# Side-chain swaps in an antibody Fv designed against XisI

The target was the bacterial XisI protein: MGKMEKHKIIVTKVVKEIAQFGSTPFEGVETQIIIDQEHGHYLLYNSGWHNNHRNYGCYLHLQVKPDGKVWVQHDGTNLDIASELVNKGIPASDIVLEFQAPYKREFLKVAA

The starting Fv, numbered sequentially along each chain, was: VH: QVQLQESGPGLVKPSQTLSLTCSFSGFSLSTRGYVVGWIRQPSGKGLEWLAYIKQDDMTNYNPSLKSRLTISKDTSKNQVSLKITSVTAADTAVYFCARVRFRFFAYWGQGTLVTVSS VL: DIQMTQSTSSLSASVGDRVTITCRASQRISKYLAWYQQKPGKAVKLLIYYASKLQSGVPSRFSGSGSGTDYTLTISSLQQEDFATYFCQQSYNFHPTFGQGTKLEIK

All structures and binding effects described here were computed rather than measured.

## Mutant 1

Heavy Met58→Asn / light Tyr32→Ala was predicted to enhance affinity and became the running best. Like the methionine, heavy Asn58 lay against target Phe26, His50 and His53. It gave up target Asn55, but its amide added hydrogen bonds to target His50 and Asn51. Light Ala32 lost the tyrosine's contacts with target Gln20 and Phe21. The new hydrogen bonds were a plausible source of the gain, although the swaps were not tested separately.

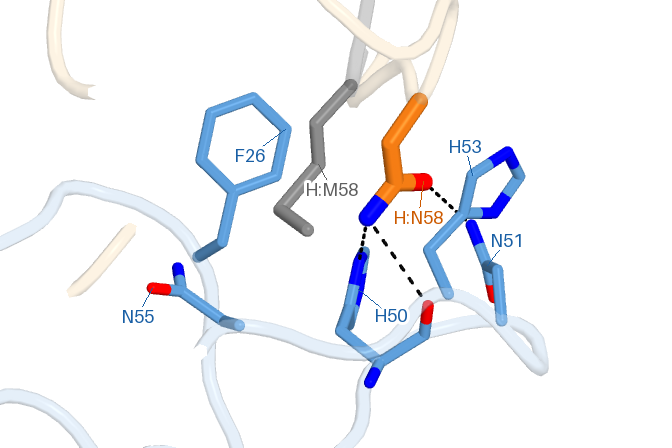
Heavy Met58→Asn beside target Phe26, His50, Asn51, His53 and Asn55, with the old side chain gray, the new one orange and the target's residues blue. Only one of the repeated predictions is pictured each time, with dashes for its possible hydrogen bonds; only those that persist from model to model count as bonds in the text.

## Mutant 2

Predicted affinity for heavy Val35→Trp fell sharply. The valine, in CDR-H1, had rested against target Pro25 and Phe26, whereas the mutant could not be placed reliably on the target. The bulky indole probably did not fit a space suited to a small branched side chain.

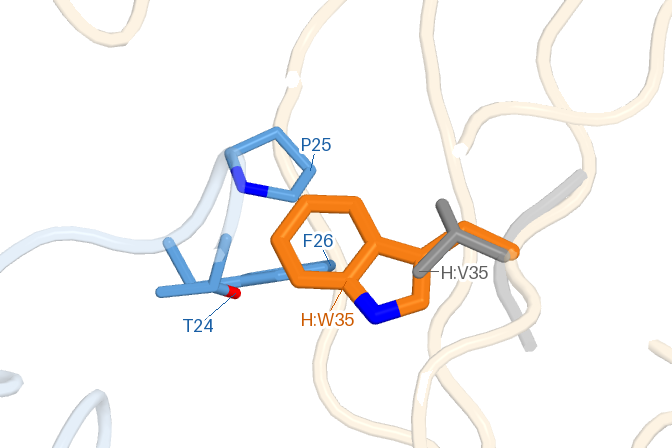
Heavy Val35→Trp laid onto the earlier design's pose, with target Thr24, Pro25 and Phe26.

## Mutant 3

Following heavy Arg103→Gly, the target was expected to be bound far more weakly than by the running best. This CDR-H3 arginine had lain along target Gly22, Thr24 and Pro25 and hydrogen-bonded to the Thr24 backbone. Glycine only grazed that loop. Removing the side chain likely cost an anchor and may also have loosened CDR-H3.

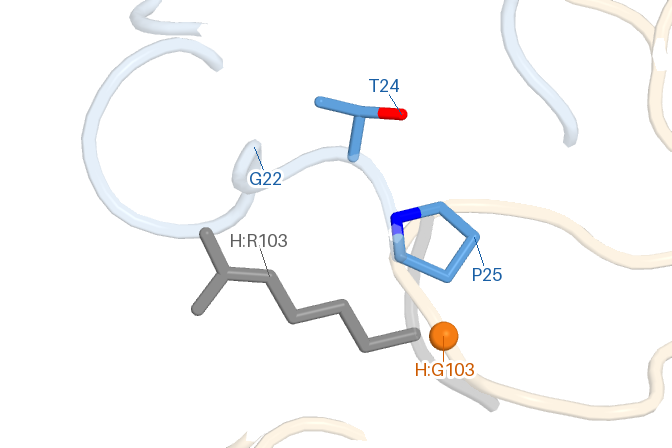
Heavy Arg103→Gly with target Gly22, Thr24 and Pro25.

## Mutant 4

Light Tyr50→Ala was predicted to reduce affinity. The CDR-L2 tyrosine had touched target Gln20 and Phe21 and formed a hydrogen bond with Gln20. Alanine kept only the Phe21 contact, and a methyl group presumably covered that aromatic side chain less well than another ring did.

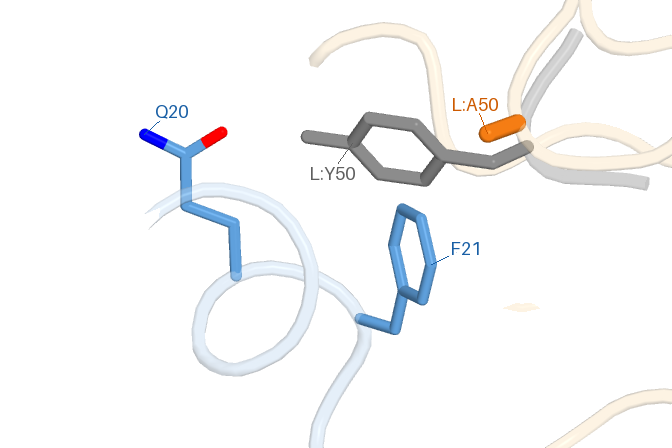
Light Tyr50→Ala with target Gln20 and Phe21.

## Mutant 5

Computed affinity for heavy Tyr52→Gly / heavy Asp56→Tyr dropped steeply. In CDR-H2, Tyr52 had pressed against target Pro25 and Phe26, while Asp56 had met target His53 through packing and a backbone hydrogen bond. No dependable model of the new complex emerged. Losing one ring, crowding in another, or both could have been responsible.

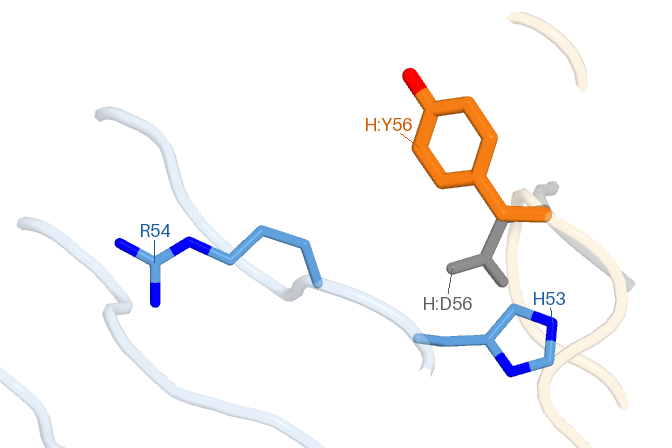
Heavy Asp56→Tyr laid onto the earlier design's pose, with target His53 and Arg54.

## Mutant 6

With heavy Asn60→Asp, the Fv was predicted to bind better than the running best, and the swap was carried forward. This CDR-H2 position stayed against target Phe26, lost a hydrogen bond to the target Pro25 backbone and gained contact with target His50. A carboxylate may have suited the nearby histidine, but the contacts did not fully explain the gain.

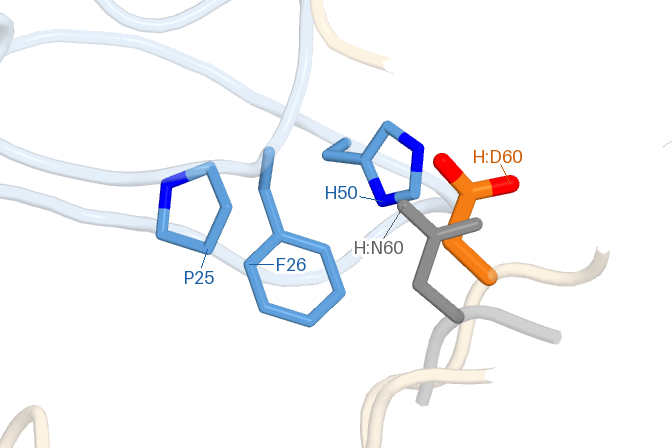
Heavy Asn60→Asp with target Pro25, Phe26 and His50.

## Mutant 7

Heavy Arg32→Tyr / heavy Arg103→Lys was predicted to reduce affinity greatly. In CDR-H1, Arg32 had only brushed the target, whereas tyrosine lay along the target strand from Tyr56 to Tyr59 and hydrogen-bonded to target Asn46 and Asn55. Heavy Lys103 kept the positive charge but lost the hydrogen bond to the target Thr24 backbone. Together with mutant 3, this suggested a need for arginine's guanidinium group, though the tyrosine could also have done harm despite its added contacts.

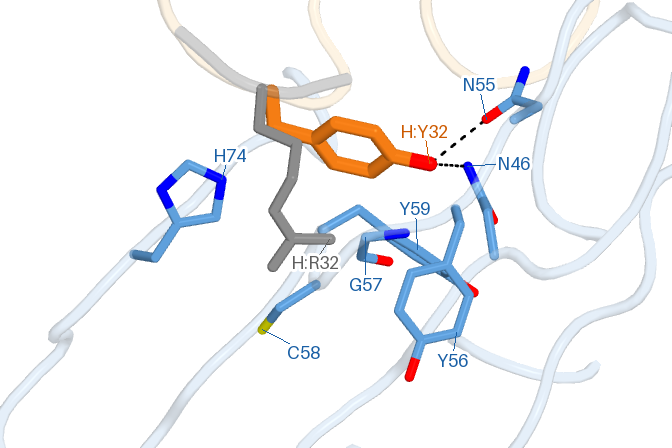
Heavy Arg32→Tyr, with the old binder laid onto the new pose, near target Asn46, Asn55, Tyr56, Gly57, Cys58 and Tyr59.

## Mutant 8

Modelled affinity for heavy Tyr34→Leu / heavy Asn58→Thr went down by a wide margin. Leucine in CDR-H1 lost the tyrosine's packing and hydrogen bond with target Asn78. Heavy Thr58 still touched target Phe26, His50 and His53 but no longer hydrogen-bonded to His50 or Asn51. Threonine may have been too short to replace the amide, although the pairing left each swap's share unknown.

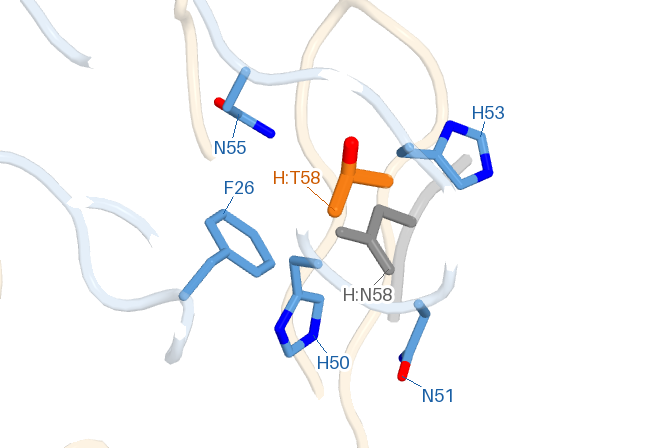
Heavy Asn58→Thr with target Phe26, His50, Asn51, His53 and Asn55.

## Mutant 9

After heavy Asp56→Ser / heavy Asn58→Ser, expected binding was much poorer than that of the running best. Between them, the original CDR-H2 residues had engaged target Phe26, His50, Asn51 and His53. The mutant's position on the target was uncertain, so its contacts could not be read. Two serines perhaps lacked the reach to maintain this polar network.

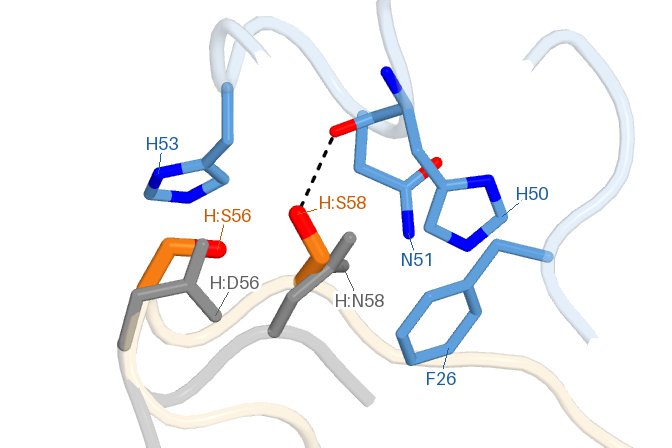
Heavy Asp56→Ser / heavy Asn58→Ser with target Phe26, His50, Asn51 and His53.

## Mutant 10

Heavy Tyr34→Met / light Tyr50→Phe was computed to enhance affinity, and both swaps joined the running best. Heavy Met34 made no stable contact, so the tyrosine's hold on target Asn78 appeared dispensable here. Light Phe50 let go of target Gln20, kept Phe21 and reached Leu79. Light Lys31 and Ala32 also met target Phe21, while light Tyr49 and Lys53 left it. A ring without a hydroxyl may have suited this hydrophobic patch, but neither swap could be credited alone.

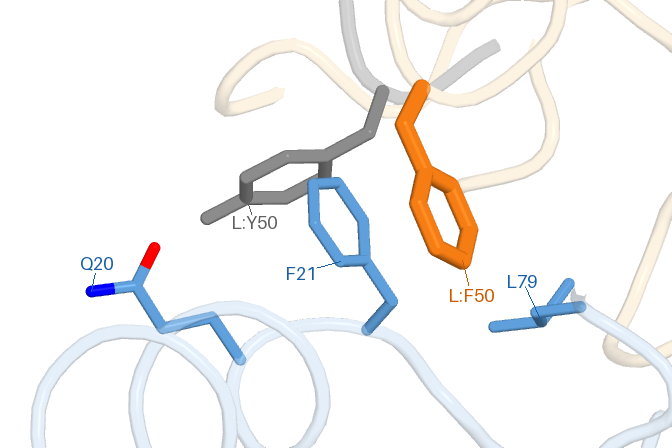
Light Tyr50→Phe with target Gln20, Phe21 and Leu79.

## Mutant 11

Predicted affinity for heavy Val35→Ala / heavy Asp56→Ala fell far below that of the running best. The swaps trimmed side chains that had touched target Pro25 and Phe26, and target His53, respectively, and the complex could not be modelled with confidence. Read alongside mutant 2, this hinted that valine was about the size heavy position 35 needed, though losing heavy Asp56 could equally have mattered.

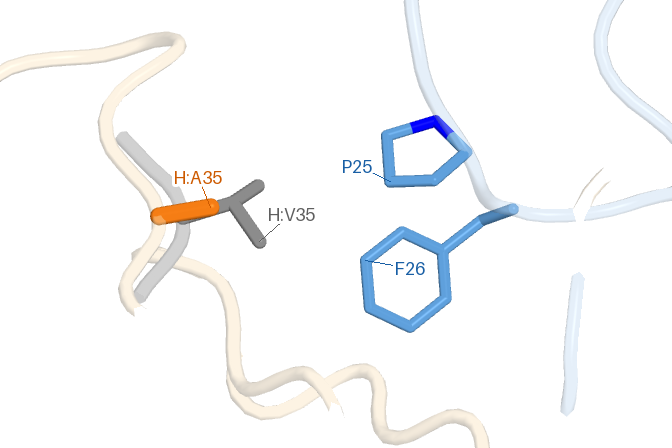
Heavy Val35→Ala laid onto the earlier design's pose, with target Pro25 and Phe26.

## Mutant 12

Following heavy Phe102→Asn, the target was predicted to be held less tightly than by the running best. The CDR-H3 ring had nestled among target Ile18, Phe21, Gly22, Ser23, Thr77 and Leu79. Asparagine instead hydrogen-bonded to the backbone of target Phe21 and Gly22. Those bonds apparently did not repay the loss of buried hydrophobic surface.

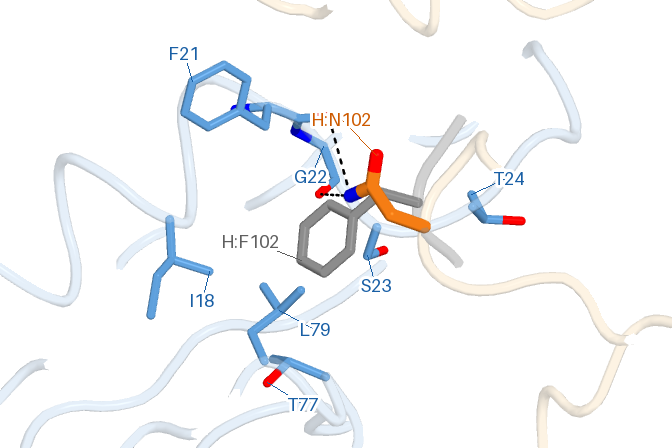
Heavy Phe102→Asn among target Ile18, Phe21, Gly22, Ser23, Thr77 and Leu79.

## Mutant 13

Heavy Asn58→Met / light Lys53→Tyr was predicted to weaken binding severely. Restoring methionine preserved packing around target Phe26 and His53 but removed the hydrogen bonds to target His50 and Asn51. In CDR-L2, tyrosine traded a salt bridge with target Glu84 for a hydrogen bond to target Glu17 and contact with Phe21. It also removed a positive charge near target Lys88. The result fitted a preference for heavy Asn58, without excluding a cost from the lost salt bridge.

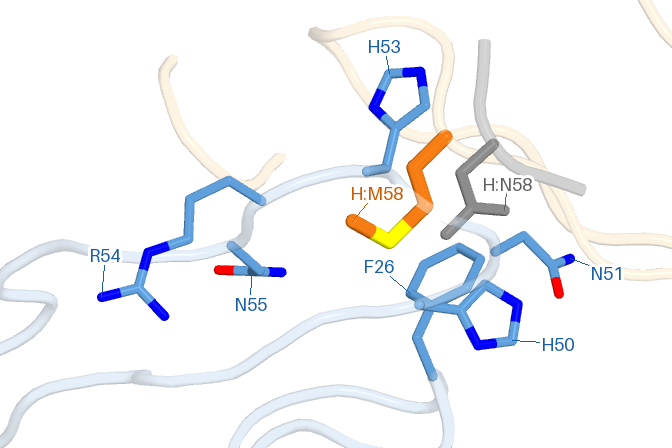
Heavy Asn58→Met with target Phe26, His50, Asn51, His53, Arg54 and Asn55.

## Mutant 14

Computed affinity for heavy Asn58→Phe went down. The ring touched target Phe26, His50 and Asn51 but made none of the amide's hydrogen bonds, and nearby heavy Asp56 lost its hold on target His53. As a lone swap, this gave the clearest sign that packing was not enough at this position.

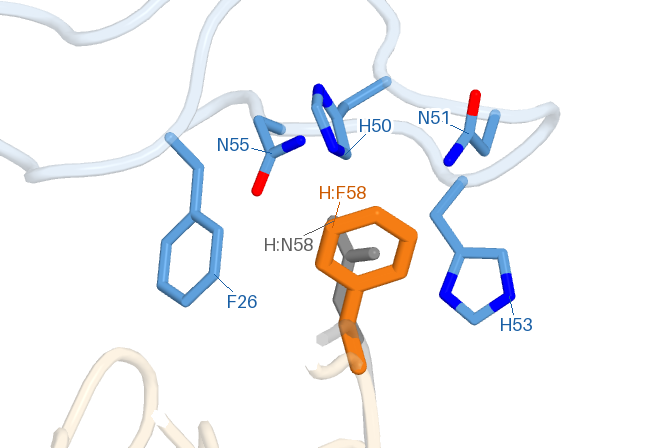
Heavy Asn58→Phe with target Phe26, His50, Asn51, His53 and Asn55.

## Mutant 15

With heavy Tyr52→Gln / light Phe94→Tyr, the Fv was expected to bind far worse than the running best. Both original rings had leaned on target Pro25 and Phe26, and light Phe94, in CDR-L3, had also reached target Glu27. The modelling gave no trustworthy arrangement for the mutant. As in mutant 5, losing the heavy Tyr52 ring was a possible cause, but the added light-chain hydroxyl may also have been unwelcome.

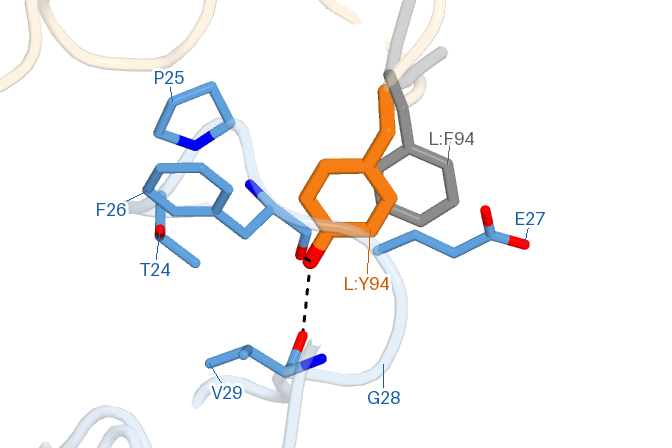
Light Phe94→Tyr laid onto the earlier design's pose, with target Thr24 through Val29.

## Mutant 16

Heavy Phe102→Gly / light Phe50→Tyr was predicted to cut affinity sharply. Glycine merely skimmed the target loop from Gly22 to Pro25, and neighbouring heavy Arg103 lost some of its packing. Light Tyr50 recovered its hydrogen bond to target Gln20. Since earlier running bests had carried that tyrosine, the missing CDR-H3 ring seemed the likelier cause, in keeping with mutant 12.

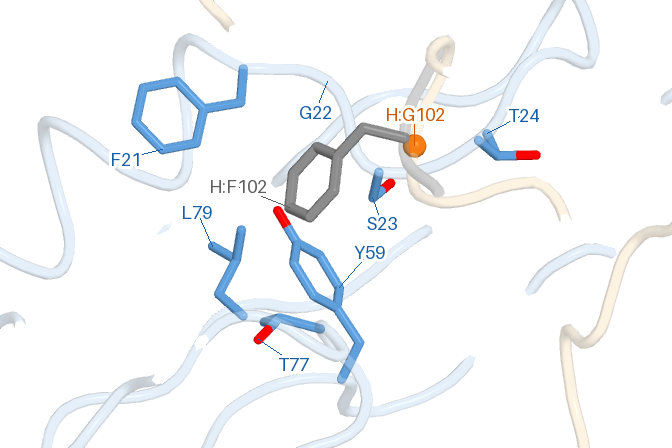
Heavy Phe102→Gly with target Phe21, Gly22, Ser23, Thr24, Tyr59, Thr77 and Leu79.

## What XisI wanted from a binder

The overall best was mutant 10, which carried heavy Tyr34→Met / Met58→Asn / Asn60→Asp and light Tyr32→Ala / Tyr50→Phe. Its interface was confidently modelled, and it was predicted to bind far better than the starting Fv.

Its sequence was: VH: QVQLQESGPGLVKPSQTLSLTCSFSGFSLSTRGMVVGWIRQPSGKGLEWLAYIKQDDNTDYNPSLKSRLTISKDTSKNQVSLKITSVTAADTAVYFCARVRFRFFAYWGQGTLVTVSS VL: DIQMTQSTSSLSASVGDRVTITCRASQRISKALAWYQQKPGKAVKLLIYFASKLQSGVPSRFSGSGSGTDYTLTISSLQQEDFATYFCQQSYNFHPTFGQGTKLEIK

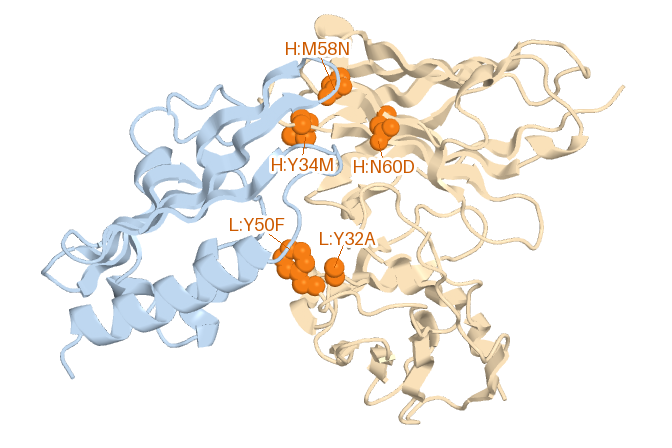
The whole final complex, with the target pale blue, the binder pale orange and the side chains that differ from the start as orange spheres.

The predictions favored hydrophobic cover for two patches on the target. Around target Phe21 and Leu79, they preferred aromatic rings, supplied by heavy Phe102 and light Phe50. Around target Pro25 and Phe26, they favored compact heavy Val35 together with the rings of heavy Tyr52 and light Phe94, although those rings were only changed in paired swaps.

The favored polar residues were heavy Arg103, reaching the target Thr24 backbone, and heavy Asn58, hydrogen-bonding to target His50 and Asn51. Aspartate was preferred to asparagine at heavy position 60, beside target Phe26. Heavy Asp56, against target His53, also seemed worth keeping, on the evidence of paired swaps alone.

The predictions argued against great bulk at heavy position 35, removing the ring at heavy 102 or light 50, and replacing heavy Asn58 or Arg103 with side chains that dropped their hydrogen bonds.